Mutating a nanobody against a Flavobacteriaceae amidase

The target is an N-acetylmuramoyl-L-alanine amidase from Flavobacteriaceae.

Target sequence: MAKSLKADLVVSIHCNASTNNSKGIEVYTFNSFSEDSEPNIKKAISLGMEVLGEGNINLKIEGRGMKFANFQVLRETIGYCPAILIEIGFVTNSDESTYFSEGSNVKAIALAILLGINNHLKNKL

Starting nanobody, numbered sequentially along the chain: QVQLQESGGGLVQAGGSLRLSCVASGRTFSLNNMVWFRQAPGKERKFVAAINDRYRVEAESVKGRFTISRDNAKNTVHLQMNSLKPEDTAVYYCHSEDSDTDDDYWGKGTQVTVSS

Computed backbone of the complex, before any changes:
């Protein structure tokens, strides 16, 4: 998909779940630093920092940091462009479930993500 | 036109501490993130920590033990490494990218060896 569209970056947005009371936003990128993936992983780290920064500074959302995993969406796109997966929080956490139930809060998260993307693109343009 | 130089590595016993420094020189005003990576022998390079003007993050595997910080007056980034473990043994590299040119800058690395 990203290759045929000639995308500059890929951002996948999800809600997390756990068996405990975990909460907070986290950003994943691909976990294997090969010659083909490393250039885009470095840019994905930069993109994730901008997203985490906007969420923390503007919305006071607890950040769980940058993480690395072999998710299909990352594996299949990282060789083409920077790719991240954002877990905006945990539906299993009662405070976050209540937060996400308000449309204005969801919009605020979306705007923070868009600001993070915009900051990343301005730094690269 | 930017040079990055790491220092502060060495041999330390498990449970000990080290403080790494990365000094940037040259045309540093357009550097964005300052990033620490590490690479153990025979392993892929791994992210350790990053810092910019607004945010800092440490990798999950070192969170609570390592702290990244910045001294803007000296163009220096530090990595405070506490409660060191043998698995932290690696060459630690400082990295940055020029936001204007996309030029990629790396230091030569500093060896950290943690003995049990």
């Amino acid at each position: 998909m990203a290759k045929s569209l000639k995308a500059d970056l890929v951002v996948s947005i999800h809600c997390n779940a756990s068996t405990n009371n975990s909460k907070g936003i986290e950003v994943y990128t691909f976990n294997s630093f090969s010659e083909d993936s490393e250039p885009n992983i470095k840019k994905a780290i930069s993109l994730g920092m901008e997203v985490l920064g906007e969420g923390n500074i503007n919305l006071k959302i607890e950040g769980r940091g940058m993480k690395f995993a072999n998710f299909q969406v990352l594996r299949e796109t990282i060789g083409y462009c920077p790719a991240i997966l954002i877990e905006i929080g945990f539906v299993t956490n009662s405070d976050e479930s209540t937060y996400f139930s308000e449309g204005s809060n969801v919009k605020a998260i979306a705007l923070a993500i868009l600001l993070g993307i915009n900051n990343h693109l301005k730094n690269k343009l | 036109q930017v040079q990055l130089q790491e220092s502060g590595g060495g041999l330390v016993q498990a449970g000990g501490s080290l403080r790494l420094s990365c000094v940037a020189s040259g045309r540093t005003f357009s550097l964005n993130n300052m990033v620490w990576f590490r690479q153990a022998p025979g392993k892929e390079r791994k992210f350790v920590a990053a810092i910019n003007d607004r945010y800092r993050v440490e990798a999950e595997s070192v969170k609570g033990r390592f702290t990244i910080s910045r001294d803007n007056a000296k163009n220096t980034v530090h990595l405070q490494m506490n409660s060191l473990k043998p698995e932290d043994t690696a060459v630690y590299y400082c990295h940055s990218e020029d936001s204007d040119t996309d030029d990629d800058y790396w230091g030569k690395g500093t060896q950290v060896t943690v003995s049990s």

Every structure and outcome here is a computational prediction, not a laboratory measurement.

1. The first variant gives the binder isoleucine in place of Asn33, which hydrogen-bonds from CDR1 to target Ser46, and threonine in place of Asp100, which grazes target Asn123 from CDR3. The binder ends up with better predicted binding, and this becomes the parent sequence. Ile33 lies against target Ser46 and Met49, while Thr100 forms a backbone-to-backbone hydrogen bond with Asn123. Either gain may outweigh binder Glu97 losing its salt bridges.

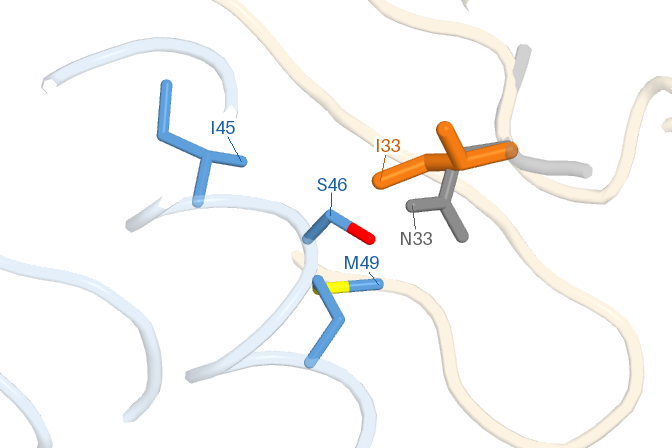
Isoleucine (orange) in place of Asn33 (gray), with target Ile45, Ser46 and Met49 (blue). Dashes in these pictures mark polar contacts in a single prediction; the text goes by what most predictions agree on, which may be fewer bonds.

2. Serine goes in place of Asp104, a CDR3 residue salt-bridged to target Lys42. The model estimates that binding is greatly diminished. Serine only brushes the lysine, and some CDR2 contacts rearrange. A short, neutral side chain probably cannot make up for the lost charge pair.

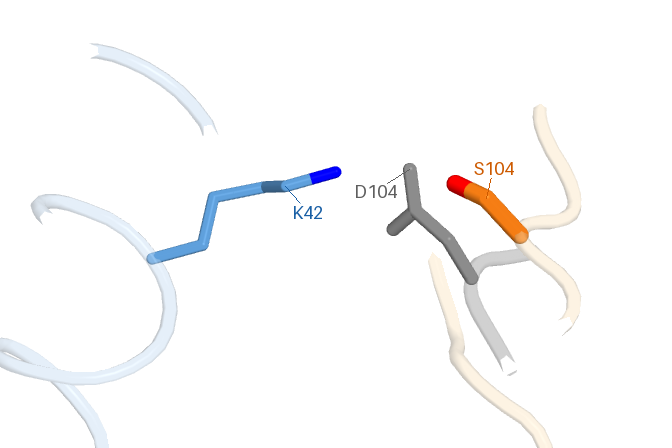
Serine in place of Asp104, with target Lys42.

3. Proline is tried in place of Ser99, which rests on target Asn123 from CDR3. The predicted effect is neutral, so the parent sequence stands. Proline keeps that contact and adds a main-chain hydrogen bond with target Lys124, apparently to little benefit.

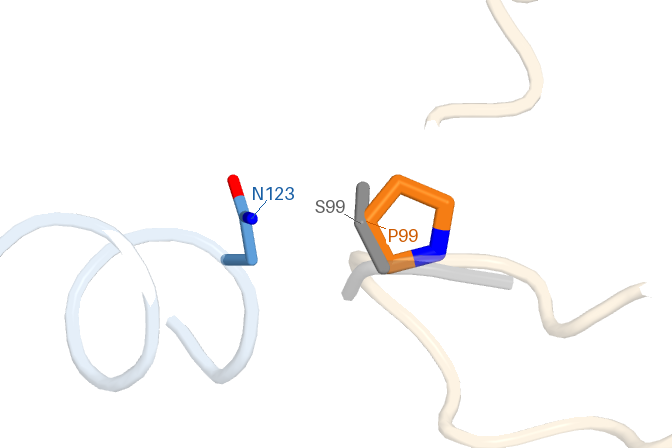
Proline in place of Ser99, with target Asn123.

4. CDR2 takes glutamine in place of Asn52 and isoleucine in place of Val57. Both original residues touch target Met49, and the valine also meets target Gly65 and Met66. Predicted binding ends up far worse. The model cannot place this binder reliably, so crowding around Met49 by the larger side chains is only a guess.

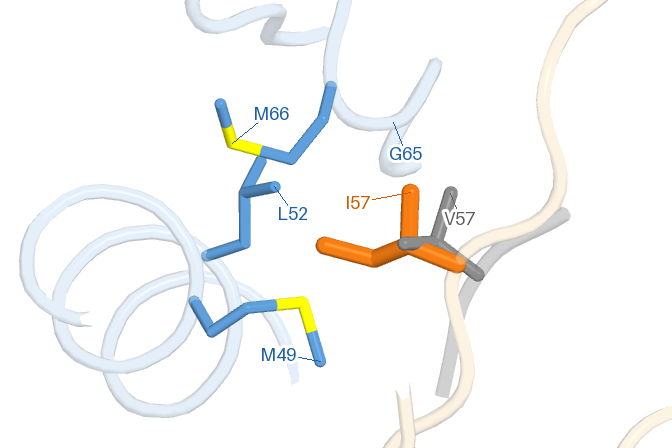
Isoleucine in place of Val57, overlaid on the parent pose, with target Met49, Leu52, Gly65 and Met66.

5. Also in CDR2, arginine goes in place of Tyr55 and lysine in place of Arg56. The tyrosine covers target Met49, Leu52, Gly53 and Asn56, while Arg56 hardly reaches Met49. The model estimates a large drop in binding. Arg55 forms salt bridges with target Glu50 and Glu54 but leaves Leu52 and Asn56, and some framework contacts disappear. Charge pairing may be a poor substitute for aromatic packing here, although the lysine could share the blame.

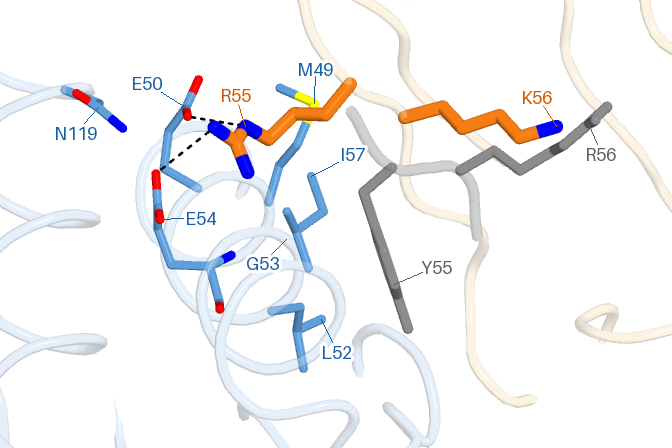
Arginine in place of Tyr55 and lysine in place of Arg56, with target Met49, Glu50, Leu52 and Glu54.

6. Isoleucine in place of Val57, on target Met49, Gly65 and Met66, is now paired with isoleucine in place of Ser99, on target Asn123. The prediction is unfavorable. Both keep their contacts, and binder Ile57 also reaches target Leu52, so the contacts do not explain the decline.

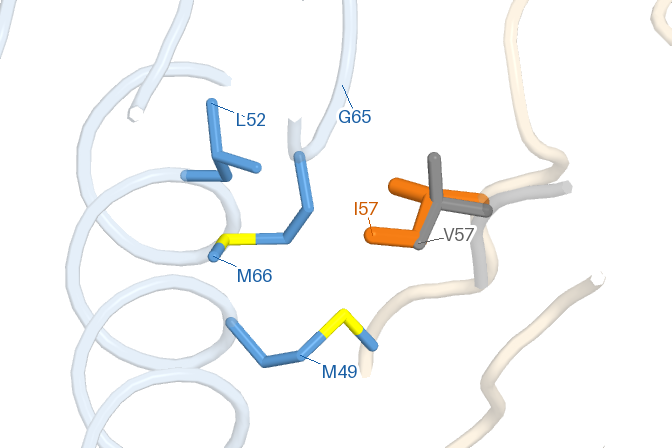
Isoleucine in place of Val57, with target Met49, Leu52, Gly65 and Met66.

7. Serine goes in place of Arg54 and threonine in place of Tyr55. The CDR2 arginine pairs with target Glu50 and Glu54 and touches target Ile57, beside the tyrosine's patch. The binder ends up with much weaker predicted binding. Ser54 only grazes Glu50, and Thr55 retains just target Met49. Shortening both side chains probably leaves too much of this helix uncovered.

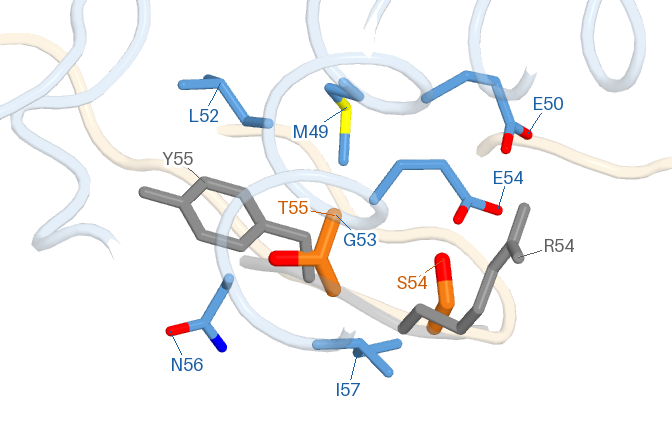
Serine in place of Arg54 and threonine in place of Tyr55, with target Met49, Glu50, Glu54 and Ile57.

8. This variant has phenylalanine in place of Arg54, the partner of those target glutamates, and glutamate in place of Asp102, which pairs with target Lys124 from CDR3. The model estimates diminished binding. Phe54 keeps only target Ile57, while Glu102 shifts its salt bridge to target Lys43 and still leans on Lys124. Either the altered charge pairing or the fit of the ring could be responsible.

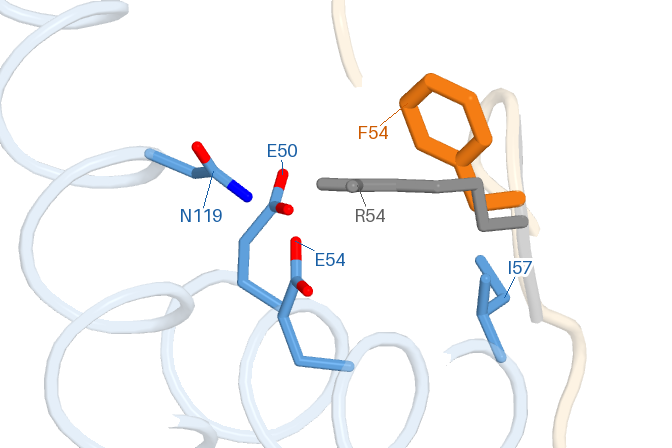
Phenylalanine in place of Arg54, with target Glu50, Glu54 and Ile57.

9. Isoleucine is tried in place of Arg54, which contacts target Glu50, Glu54 and Ile57, along with arginine in place of Ser99, on target Asn123. The prediction is favorable, and both mutations enter the parent sequence. Ile54 sits against target Gly53 and Ile57, Arg99 only skims the target, and binder Asn32 gains a hydrogen bond to target Ser46. The Arg54 salt bridges thus appear dispensable. Compact hydrophobic packing plausibly replaces them, though neither mutation is tested alone.

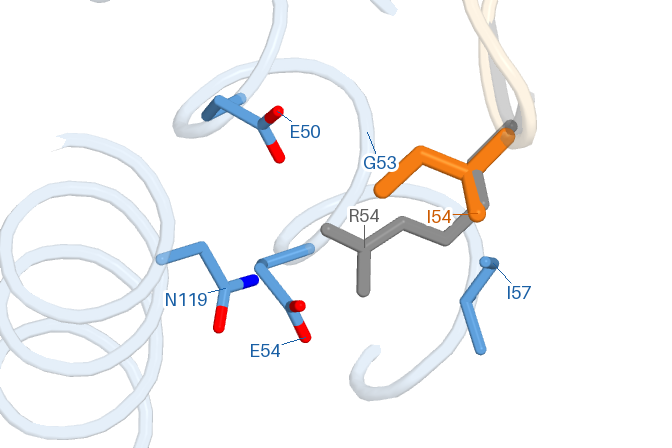
Isoleucine in place of Arg54, with target Glu50, Gly53, Glu54 and Ile57.

10. CDR3 takes tyrosine in place of Arg99, which skims target Asn123 and Lys124, and aspartate in place of Thr100, whose backbone bonds to Asn123. Predicted binding ends up worse. Tyr99 settles against Asn123, but Asp100 makes no lasting contact. Aspartate also lacks the backbone bond in the starting design, making its loss a reasonable suspect.

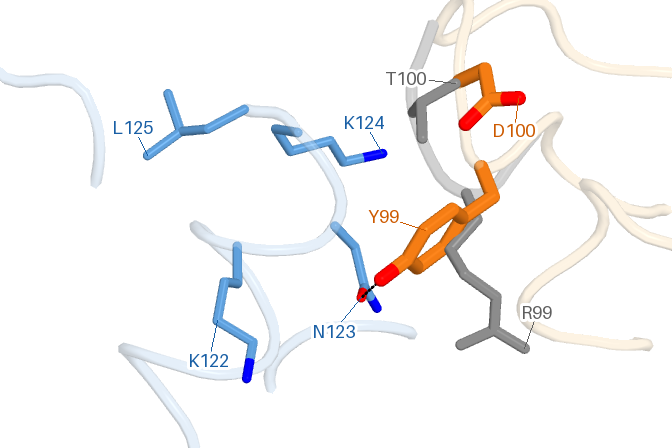
Tyrosine in place of Arg99 and aspartate in place of Thr100, with target Asn123 and Lys124.

11. Glycine goes in place of both Ala50, which touches target Met49 from CDR2, and Asp104, the partner of target Lys42. The model estimates sharply reduced binding. Each glycine scarcely reaches its partner, and neighboring CDR2 contacts loosen. Given variant 2, losing the salt bridge may be enough, so the cost of removing the alanine's methyl group remains uncertain.

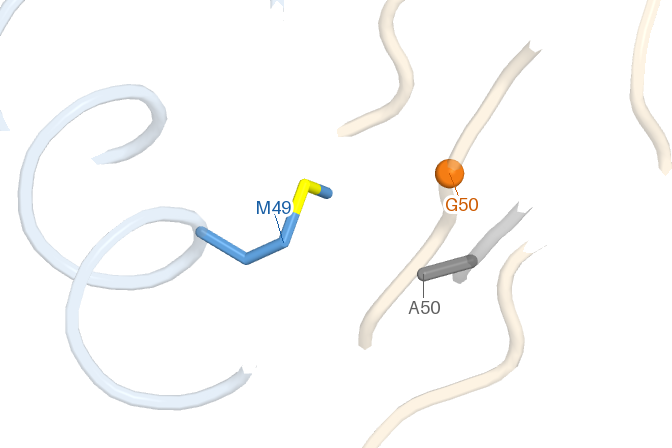
Glycine in place of Ala50, with target Met49.

12. Tyrosine is tried in place of both Arg99, loosely beside target Asn123 and Lys124, and Asp104, paired with target Lys42. The prediction is strongly unfavorable. No dependable binding arrangement emerges, so contacts cannot be read, but the result fits the other variants that remove Asp104.

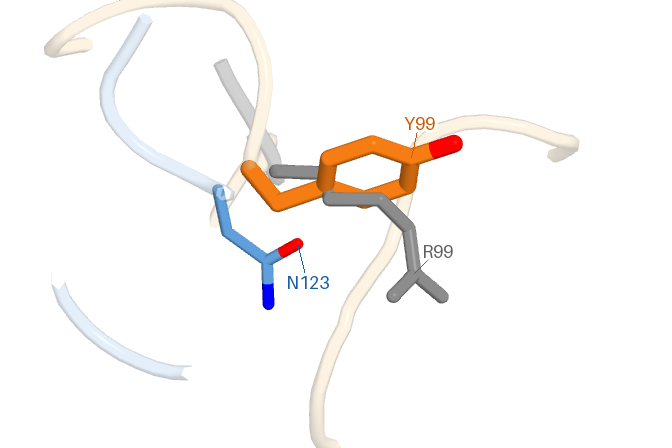
Tyrosine in place of Arg99, overlaid on the parent pose, with target Asn123.

13. Leucine goes in place of Tyr55, whose ring spans target Met49, Leu52, Gly53 and Asn56. The binder ends up with weaker predicted binding. Leucine keeps all but Asn56, suggesting that the tyrosine's reach or shape matters as well as its hydrophobicity.

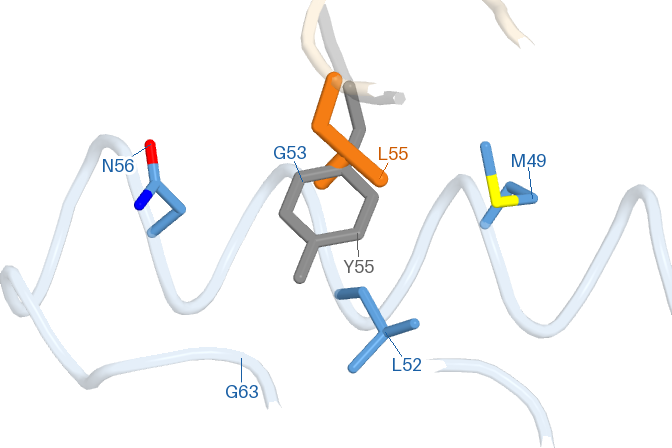
Leucine in place of Tyr55, with target Met49, Leu52, Gly53 and Asn56.

14. CDR1 takes threonine in place of Asn32, which hydrogen-bonds to target Ser46. The model estimates essentially unchanged binding, and the mutation is not kept. Thr32 has no persistent target contact, so that hydrogen bond probably contributes little.

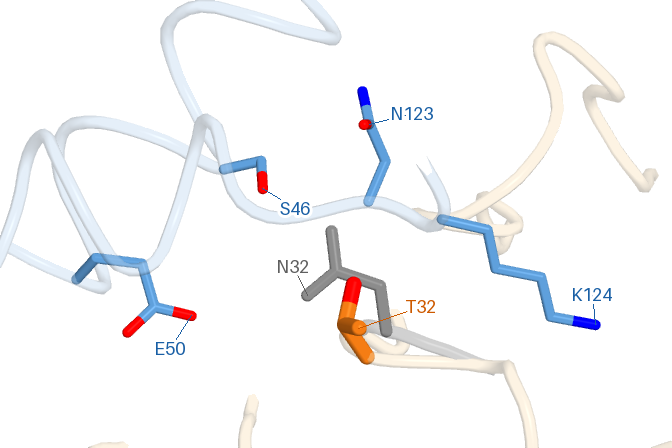
Threonine in place of Asn32, with target Ser46 and Glu50.

15. Threonine is tried in place of Val57, against target Met49, Gly65 and Met66. The prediction is favorable, and this becomes the parent sequence. Threonine keeps the same contacts, while binder framework Glu60 gains a salt bridge to target Lys67. A valine-sized side chain with a hydroxyl may suit the nearby target backbone. The new bridge may also help, though it appears in the poorer variant 10 too.

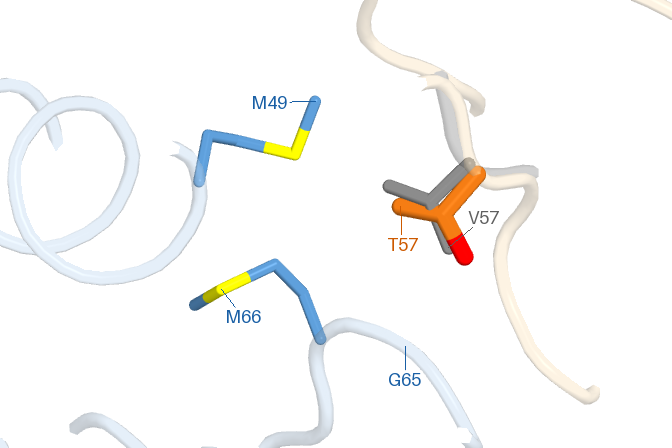
Threonine in place of Val57, with target Met49, Gly65 and Met66.

16. Phenylalanine goes in place of Tyr55, on the target helix from Met49 to Asn56, and arginine in place of Thr57, on target Met49, Gly65 and Met66. Predicted binding ends up far worse. The model finds no convincing placement for the binder. Arginine may be too bulky for its site, but its effect cannot be separated from the loss of the tyrosine hydroxyl.

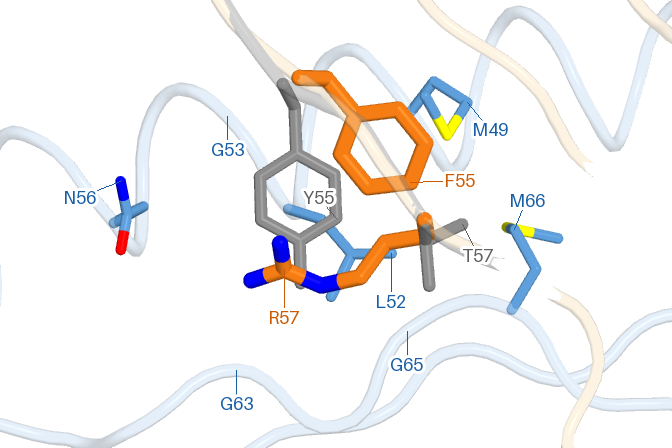
Phenylalanine in place of Tyr55 and arginine in place of Thr57, overlaid on the parent pose, with target Met49, Asn56, Gly65 and Met66.

17. Aspartate goes in place of Asn52, which lies against target Met49. The model estimates reduced binding. Asp52 nearly loses the methionine, and binder Asn32 no longer bonds to target Ser46. Since size hardly changes, the likely problem is a negative charge beside a nonpolar side chain and near target Glu50.

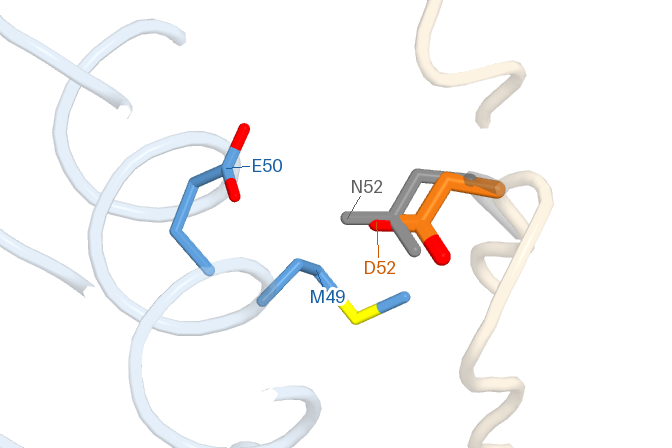
Aspartate in place of Asn52, with target Met49 and Glu50.

18. Glycine is tried in place of Thr100, whose backbone bonds to that of target Asn123. The predicted effect is neutral, and threonine stays. The bond survives without a side chain, suggesting that the main chain does the work here.

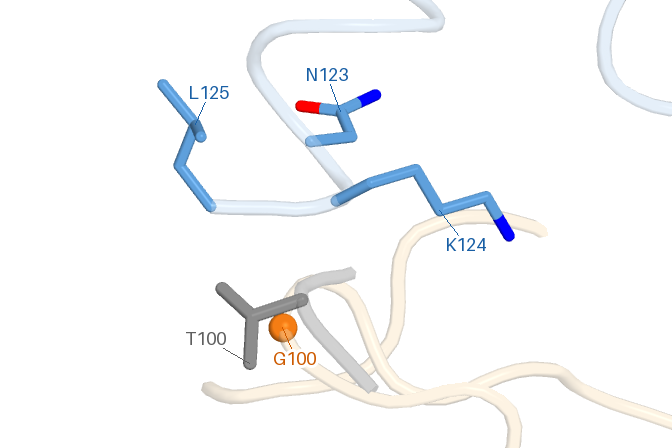
Glycine in place of Thr100, with target Asn123, Lys124 and Leu125.

The best design is variant 15, which carries Ile33, Ile54, Thr57, Arg99 and Thr100. Its interface is confidently modelled, and it is predicted to bind far better than the starting nanobody.

Final sequence: QVQLQESGGGLVQAGGSLRLSCVASGRTFSLNIMVWFRQAPGKERKFVAAINDIYRTEAESVKGRFTISRDNAKNTVHLQMNSLKPEDTAVYYCHSEDRTTDDDYWGKGTQVTVSS

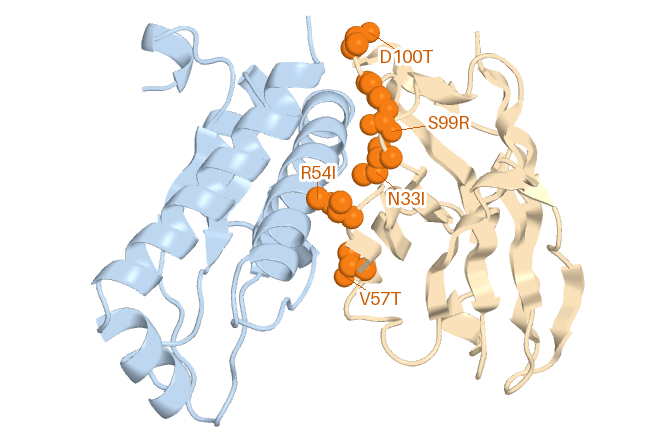
The final complex, with the target pale blue, the binder pale orange and the mutated side chains as orange spheres.

The predictions favor a binder that covers the target helix around Met49 with uncharged, well-fitting side chains. On the binder, that means tyrosine at 55, asparagine at 52 and a small residue at 57, preferably threonine. Ala50 and the isoleucines at 33 and 54 complete this surface, though their value is inferred only from paired mutations.

In CDR3, the predictions favor aspartate at 104 facing target Lys42, and a residue at 100, such as threonine or glycine, that allows the backbone bond to target Asn123. The framework also contributes, although it is never mutated: binder Phe37 and Phe47 cover target Phe33, Ile45 and Phe68, and binder Arg45 pairs with target Glu38.

The changes to avoid, by these predictions, are removing the charge at binder position 104, replacing Tyr55, enlarging residue 57, and putting aspartate at 52 or probably at 100. An added salt bridge or hydrogen bond does not by itself ensure better predicted binding.